Client: My target is a CRM domain-containing protein from Scardovia, with this sequence: MTDFAQAPREDPTAGNPALPQDGFPQGDTASSPAPHLEPGRVRKPLTKSQIKSLRTLAQPLKPLVIIGKNNVTDAVANQVDQTLEGRELVKVQVLGESDVSSAEAAAALADRLHAAVISVMGKRAVLYRRSRRNDIDHIRLGV

The starting binder is an antibody Fv: VH: EVQLQESGPSLVKPSQTLSLTCSVTGDSVTNGLWSWIRKFPGNKLEYMGYINFDGSTYYHPSLKSRISITRDTSKNQHYLQLSSVTTEDTATYYCANTLNGYWGEGTLVTVSA VL: DIVLTQSPATLSVTPGDSVSLSCRASQSVSDYLHWYQQKSHESPRLLIKYASELNSGIPSRFSGSGSGTDFTLSINSVETEDFGMYFCQQLQSNPYTFGGGTKLEIK

Computed backbone of the complex, before any changes:
């Protein structure tokens, strides 16, 4: 008789879920000050409920980052990255002279920055990423 | 609430530089795209240019040799300078964030000898 | 530059009438077209974004339609506060441009 696959371990490993995002640890390491001591954990994708909650939080946001004829530049990506680290949500908007749609810009930013695309509506998109900073009020997802 | 307020002279002599300030409250000038628009006698509107979140600018080609849009992020203000003015520059000047529908009250600037 | 032609230049109506204002672009602006209302001695007020998106706080009697070169602002059951100037603006390409306006006045 052959043994079947080993049971998965609760190891911290950052994996990419179906939505591009930097997940936060689940389970045992959420309160630990030394998460690098645990072997890999799989990041979980955002649930539909979590995405809906994030969309509600994002509705009053103004577009901070305006994408023009040069499309997704390093300046755009750096500003989005900084905003995600400080606020965990950012709304971007695309001007008519850009060669990219809001959906394309959001996908490129999410891939580059390991963020999740929360919504795409018209000329705007919203990105989410949990911040690694400990000095901010993190968004509480669904609990 | 976001509010924009223009300030500067109401009368400028030909050949001088028109300098206007837009003071912004309720939002940061480093967020989004901030612009200057003017309305001539006869209700013609002209989009003069903008400064983007990253400090990059765009200027209307007919004004490109005479216009400067800048900002001071510590004061949360952006500025219009228009050099070598003539009587044809007489207009009501607005600062705006038109993507979000924010406009200042406007200030009439008359260019007259 | 993209020229925006608004028609009619003046539209005289009685409160309660429903009206349509036209904006035609000299070349396609896709849906990058805004509509503004401006009353005497006031700043422009953004009504419609991107051809058809109602701006926050604008009454639902205002609506926009069209894409490409032909755009319409509709006001269902005009109220006395709606009289004034209406402008379209294209944001497809620089320089951004405005139409010449339509005056909506009381008959």
């Amino acid at each position: 008789m052959t043994d079947f696959a080993q049971a998965p371990r609760e190891d911290p490993t950052a994996g990419n879920p179906a939505l591009p995002q930097d997940g936060f640890p689940q389970g045992d390491t959420a309160s630990s000050p030394a998460p690098h001591l645990e072997p890999g954990r799989v990041r979980k994708p955002l649930t539909k409920s979590q995405i809906k909650s994030l969309r509600t939080l994002a509705q009053p946001l103004k577009p901070l980052v305006i994408i023009g004829k040069n499309n997704v530049t390093d300046a755009v990506a750096n500003q989005v990255d900084q905003t995600l680290e400080g606020r965990e949500l950012v709304k971007v908007q695309v001007l008519g002279e850009s060669d990219v749609s809001s959906a394309e810009a959001a996908a490129a930013l999410a891939d580059r920055l390991h963020a999740a695309v929360i919504s795409v509506m018209g000329k705007r998109a919203v990105l989410y990423r949990r911040s690694r900073r400990n000095d901010i009020d993190h968004i509480r997802l669904g609990v | 609430e976001v509010q924009l307020q223009e300030s500067g002279p109401s009368l400028v002599k030909p050949s001088q530089t028109l300098s206007l300030t837009c003071s912004v409250t309720g939002d940061s000038v480093t967020n989004g795209l901030w612009s200057w628009i003017r309305k001539f006698p006869g209700n013609k509107l002209e989009y003069m240019g903008y400064i983007n979140f990253d400090g990059s600018t765009y200027y209307h080609p007919s004004l490109k040799s005479r216009i400067s849009i800048t900002r001071d992020t510590s004061k949360n203000q952006h500025y219009l300078q228009l050099s070598s003015v003539t009587t044809e520059d007489t207009a009501t000047y607005y600062c705006a964030n038109t993507l979000n529908g924010y406009w200042g009250e406007g200030t009439l600037v008359t260019v007259s000898a | 530059d993209i020229v925006l032609t608004q028609s009619p230049a003046t539209l005289s109506v009685t409160p309660g009438d429903s009206v349509s204002l036209s904006c035609r672009a000299s070349q396609s602006v896709s849906d990058y077209l805004h509509w503004y209302q401006q009353k005497s001695h006031e700043s422009p007020r953004l009504l419609i974004k991107y051809a058809s998106e109602l701006n926050s706080g604008i009454p639902s009697r205002f609506s926009g339609s069209g894409s490409g070169t032909d755009f319409t602002l509709s006001i269902n059951s005009v109220e006395t506060e709606d009289f004034g100037m209406y402008f379209c603006q294209q944001l497809q390409s620089n320089p951004y441009t405005f139409g010449g306006g339509t005056k909506l006045e009381i008959k």

Where does it sit?

Consultant: On a surface spanning K62 to I66, the helical residues A75, V76 and Q79, the stretch from Q93 to E97, and the basic pair K123 and R124. All structures and binding outcomes here are computed, not measured. Binder residues carry H: or L: for the heavy or light chain, target residues have no prefix, and numbering is sequential along each chain.

Client: What does L:Q92K do?

Consultant: The glutamine, in CDR-L3, rests against G96 and hydrogen-bonds to its backbone, while its own backbone bonds to that of E97. The mutant is predicted to bind more tightly and becomes the working design. It docks differently, with the lysine only grazing G96 and E97, so local contacts don't explain the gain.

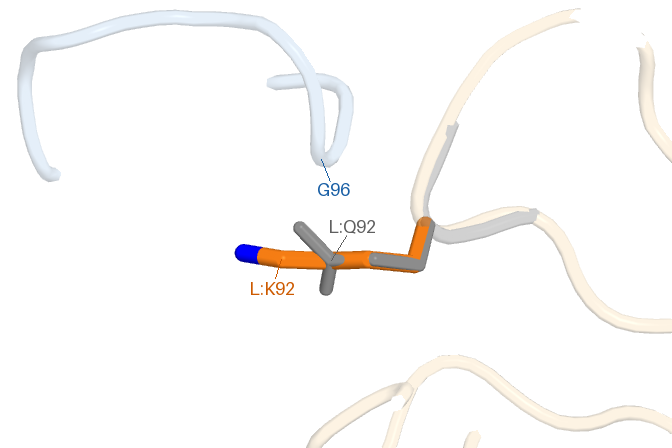
L:Q92K near G96, with the old binder overlaid on the new pose, the old side chain gray, the new one orange and target residues blue. Only one of the repeated predictions is pictured each time, with dashes for its possible hydrogen bonds; the description keeps to bonds found in a majority of the models.

Client: And H:F53V?

Consultant: This CDR-H2 phenylalanine lies against V65, I66, A75, V76 and Q79. Predicted affinity is far lower with valine. No reliable pose emerges, probably because valine is too small to cover this largely hydrophobic patch between strand and helix.

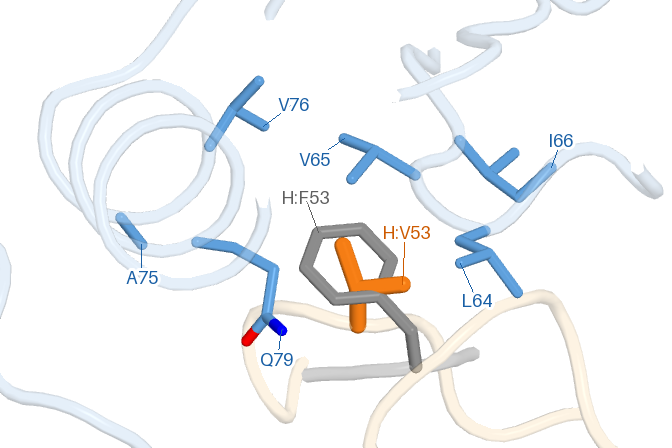
H:F53V among L64, V65, I66, A75, V76 and Q79.

Client: What about H:D54T, next door?

Consultant: The aspartate sits against A75. This mutant is predicted to bind much more weakly, and its placement is uncertain. Losing the charge or adding a branched side chain may disturb the loop that presents H:F53.

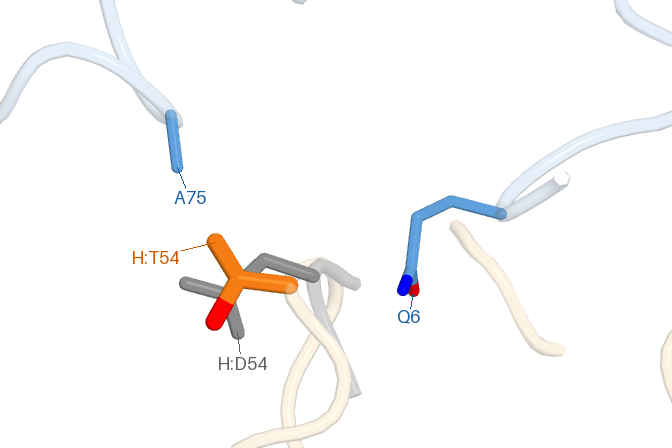
H:D54T overlaid on the earlier pose, near Q6 and A75.

Client: How does H:N31S fare?

Consultant: The asparagine, in CDR-H1, touches L64. Predicted affinity is about the same, so the swap is not kept. Serine still touches L64, and a shifted pose adds a hydrogen bond from H:Y50 to E97. The L64 contact apparently doesn't require asparagine.

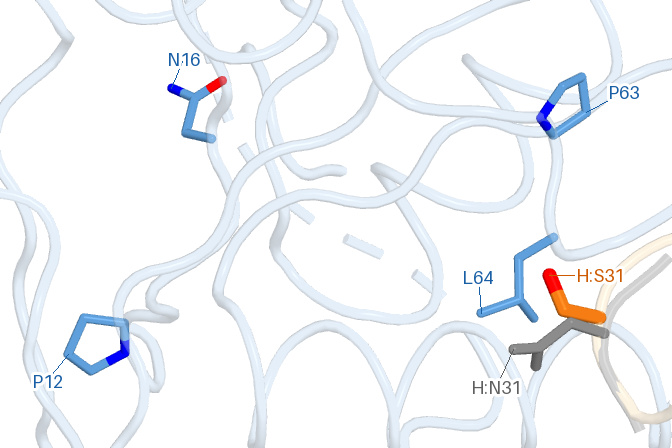
H:N31S with P12, N16, P63 and L64.

Client: What happens with H:T30D?

Consultant: The threonine has no lasting contact with the target. The mutant is predicted to bind worse. The pose shifts, the aspartate brushes Q79, and L:Y96 settles against E97. One possible cost is bringing a charge to the interface's edge without a partner.

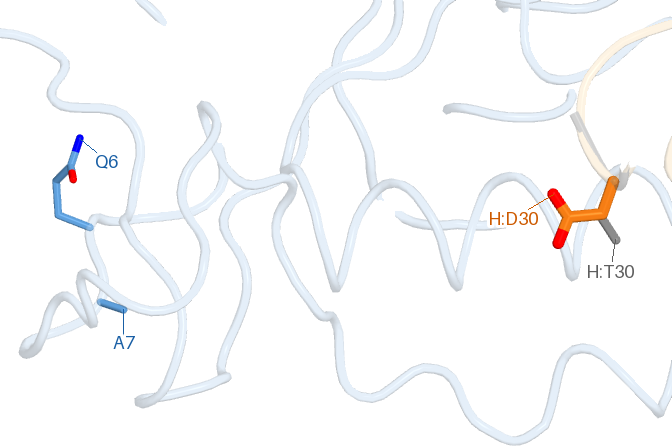
H:T30D near Q6 and A7.

Client: Suppose L:K92Q and L:N94S come together?

Consultant: The lysine skims G96 and E97, and the asparagine, also in CDR-L3, hydrogen-bonds to E97. Together the swaps give lower predicted affinity. In a shifted pose, glutamine regains its bond to the G96 backbone and serine keeps one to E97. Undoing the earlier lysine gain plausibly contributes, but serine's share can't be separated.

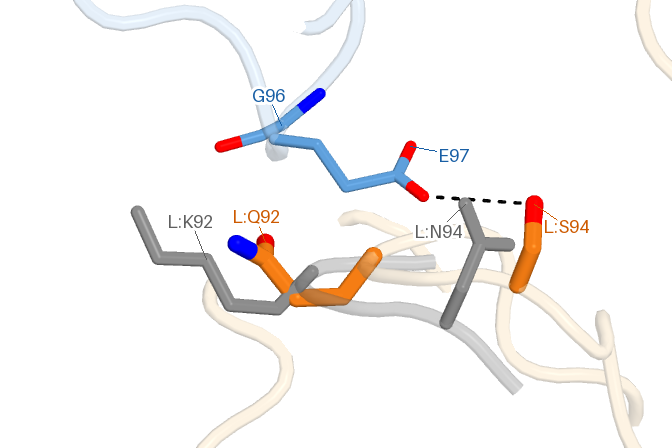
L:K92Q and L:N94S beside G96 and E97.

Client: And L:N94L alone?

Consultant: That replaces the same asparagine, with its hydrogen bond to E97. This mutant is predicted to bind better, so leucine joins L:K92 in the working design. The pose shifts, and both the leucine and L:Y96 lie against E97, while L:Y32 loses its contact with L95. Snugger packing around the glutamate may outweigh the lost bond.

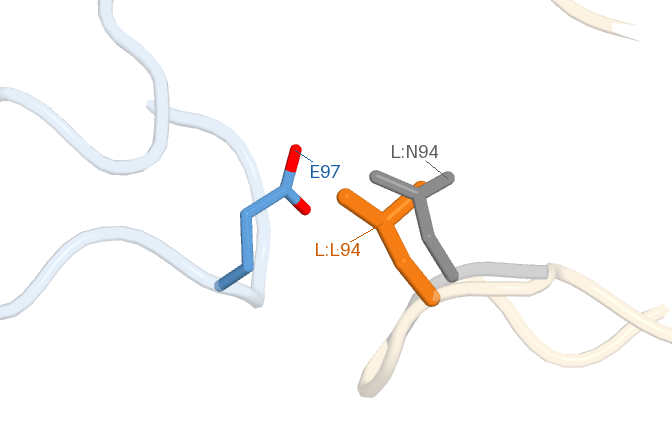
L:N94L beside E97.

Client: What does L:L91A do?

Consultant: This CDR-L3 leucine makes only glancing contact with G96 and E97. With alanine, the binder is predicted to bind far more weakly and has no dependable pose. Such light contacts don't account for that; the leucine may instead support the surrounding binder loops.

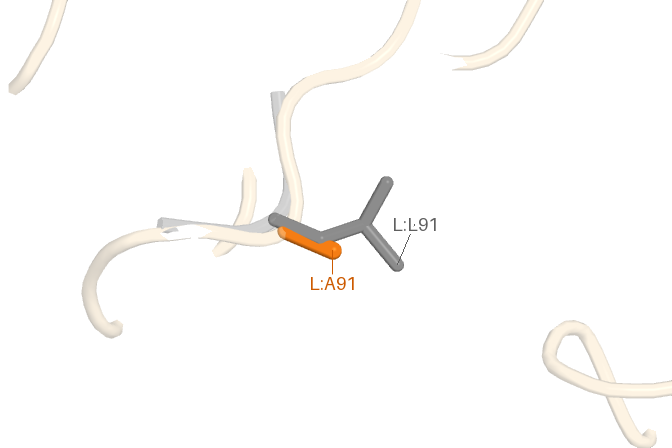
L:L91A overlaid on the earlier pose, with no target residue close enough to draw.

Client: What if H:Y102T accompanies L:L91A?

Consultant: The tyrosine, in CDR-H3, leans on K62, and the leucine grazes G96 and E97. Predicted affinity is again far lower than the working design's, with no trustworthy placement. Since L:L91A does that alone, the tyrosine's importance remains unknown.

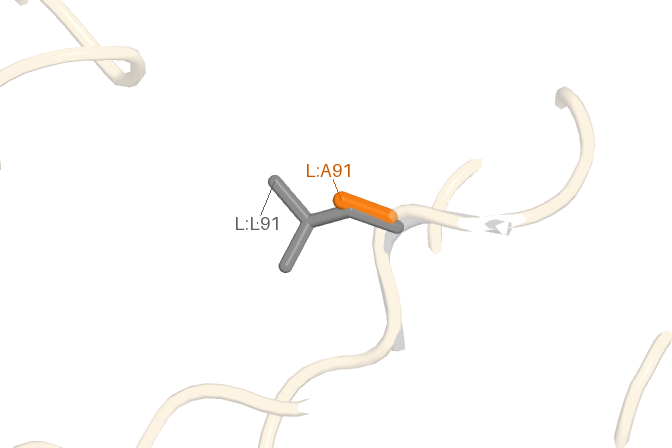
L:L91A from the double mutant, overlaid on the earlier pose, with no target residue in drawing range.

Client: How about H:G32R?

Consultant: This CDR-H1 glycine forms a main-chain hydrogen bond with the L64 backbone. The mutant is predicted to bind much worse, and no clear docking emerges. Such a close backbone approach probably leaves no room for arginine, and nearby K62 could repel it.

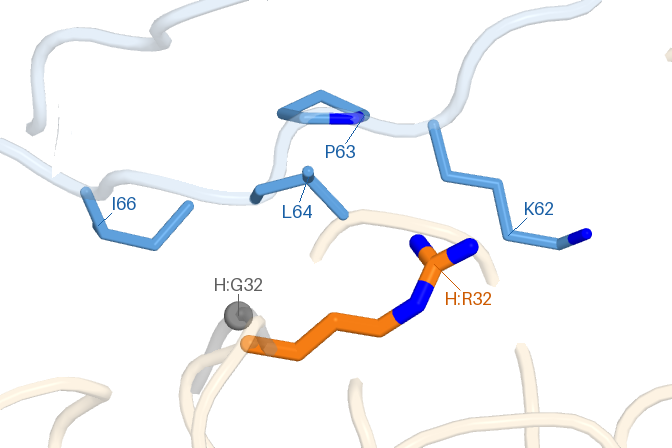
H:G32R overlaid on the earlier pose, with K62, P63, L64 and I66.

Client: What comes of L:K92N?

Consultant: In the current working design, the lysine's backbone hydrogen-bonds to that of E97. Asparagine lowers the predicted affinity. That bond survives, and L:Y32 even gains contact with L95 and a hydrogen bond to the V94 backbone. The contacts leave the loss unexplained, though lysine's charge or length may matter.

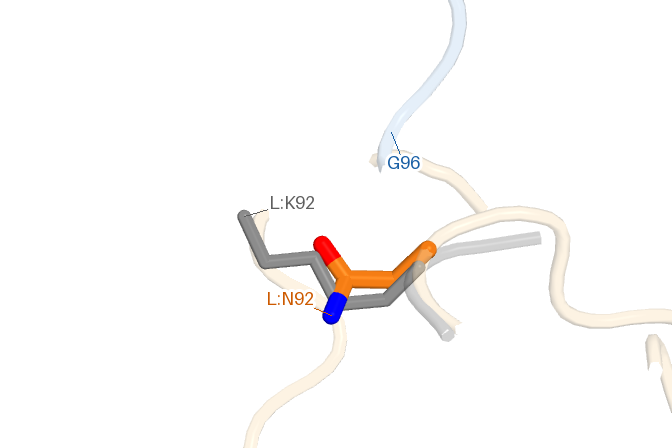
L:K92N next to G96.

Client: And L:D31S?

Consultant: The aspartate, in CDR-L1, forms a salt bridge with K123. The serine mutant is predicted to bind far more weakly. It hydrogen-bonds to K123 in a shifted pose, which suggests that a neutral partner can't replace the charge pairing.

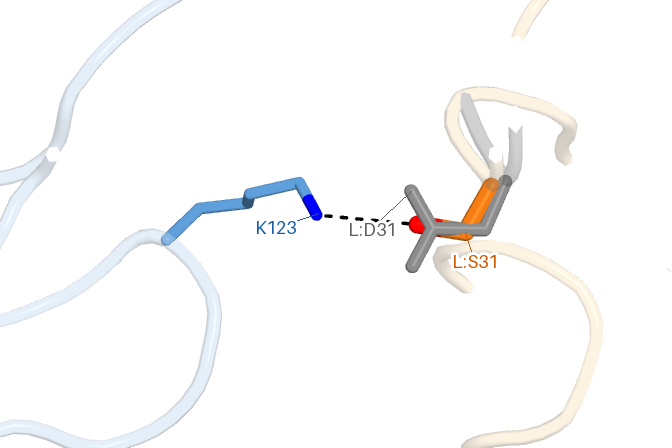
L:D31S beside K123.

Client: What about H:F53L with L:K92D?

Consultant: The phenylalanine covers V65, I66, A75, V76 and Q79, and the lysine has its backbone bond to E97. For this pair, predicted affinity is much lower. The binder docks differently, with leucine reaching only A75 and V76 and aspartate forming a salt bridge with K123. Reduced hydrophobic coverage fits the valine result, and losing lysine fits the asparagine result, so either swap or both could be responsible.

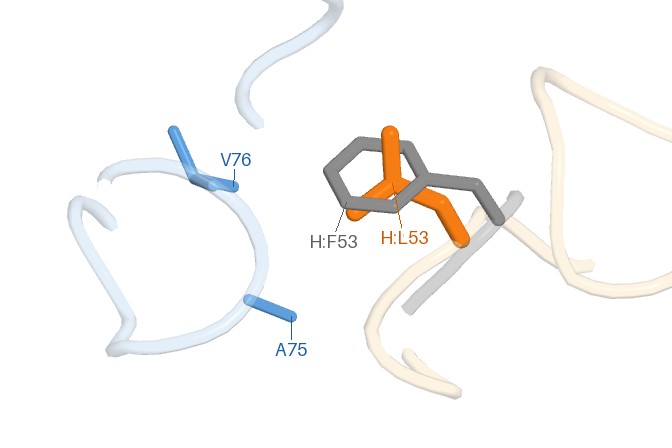
H:F53L near A75 and V76, with the old binder overlaid on the new pose.

Client: How do H:N31G and H:N100E fare together?

Consultant: H:N31 rests on L64, while H:N100, in CDR-H3, lightly touches K62 and P63. The mutant is predicted to bind more tightly, and both swaps enter the working design. Glycine just brushes P63 and L64, and H:L33 gains contact with L95. The glutamate forms a salt bridge with R124, which loses its bridge to L:E53. The new pairing may suit R124 better, or glycine may let its loop settle, but neither swap is seen alone.

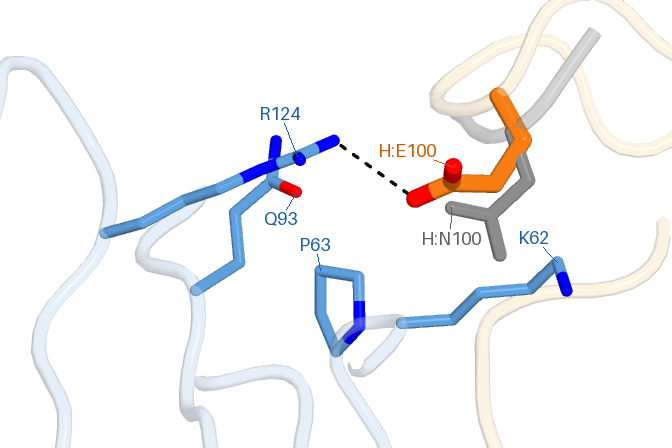
H:N100E with K62, P63, Q93 and R124.

Client: Which design comes out best overall?

Consultant: The one carrying H:N31G, H:N100E, L:Q92K and L:N94L. It is predicted to bind far better than the start, with a confidently modelled interface. Its sequence is: VH: EVQLQESGPSLVKPSQTLSLTCSVTGDSVTGGLWSWIRKFPGNKLEYMGYINFDGSTYYHPSLKSRISITRDTSKNQHYLQLSSVTTEDTATYYCANTLEGYWGEGTLVTVSA VL: DIVLTQSPATLSVTPGDSVSLSCRASQSVSDYLHWYQQKSHESPRLLIKYASELNSGIPSRFSGSGSGTDFTLSINSVETEDFGMYFCQQLKSLPYTFGGGTKLEIK

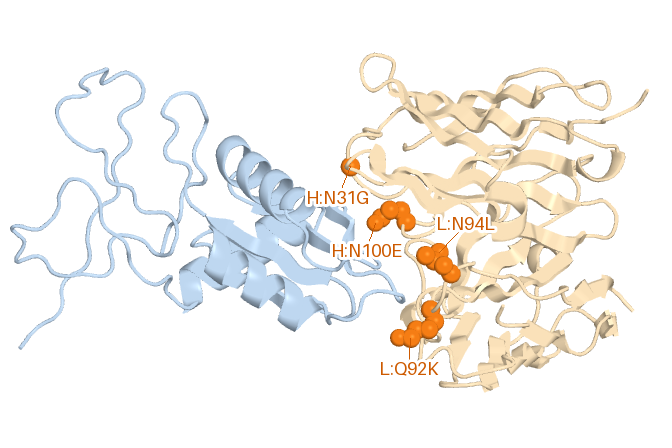
The whole final complex, with the target pale blue, the binder pale orange and side chains that differ from the start as orange spheres.

Client: So what does this target want from a binder?

Consultant: The predictions favor a large hydrophobic ring at H:53 against V65, I66 and the helix, with aspartate beside it at H:54, and glycine at H:32 for the backbone bond to L64. They favor an acid at L:31 facing K123 and, less certainly, one at H:100 facing R124. Near G96 and E97, the preferred residues are lysine at L:92 and leucines at L:91 and L:94. In the model, H:L33 and H:L99 also cover I66 and L95, and light-chain tyrosines meet Q93, E97 and K123, though no swap probes those binder positions.

H:31 appears to tolerate small residues. The predictions argue against shrinking H:53 or L:91, crowding H:32, neutralizing L:31 or placing an unpaired acid at H:30.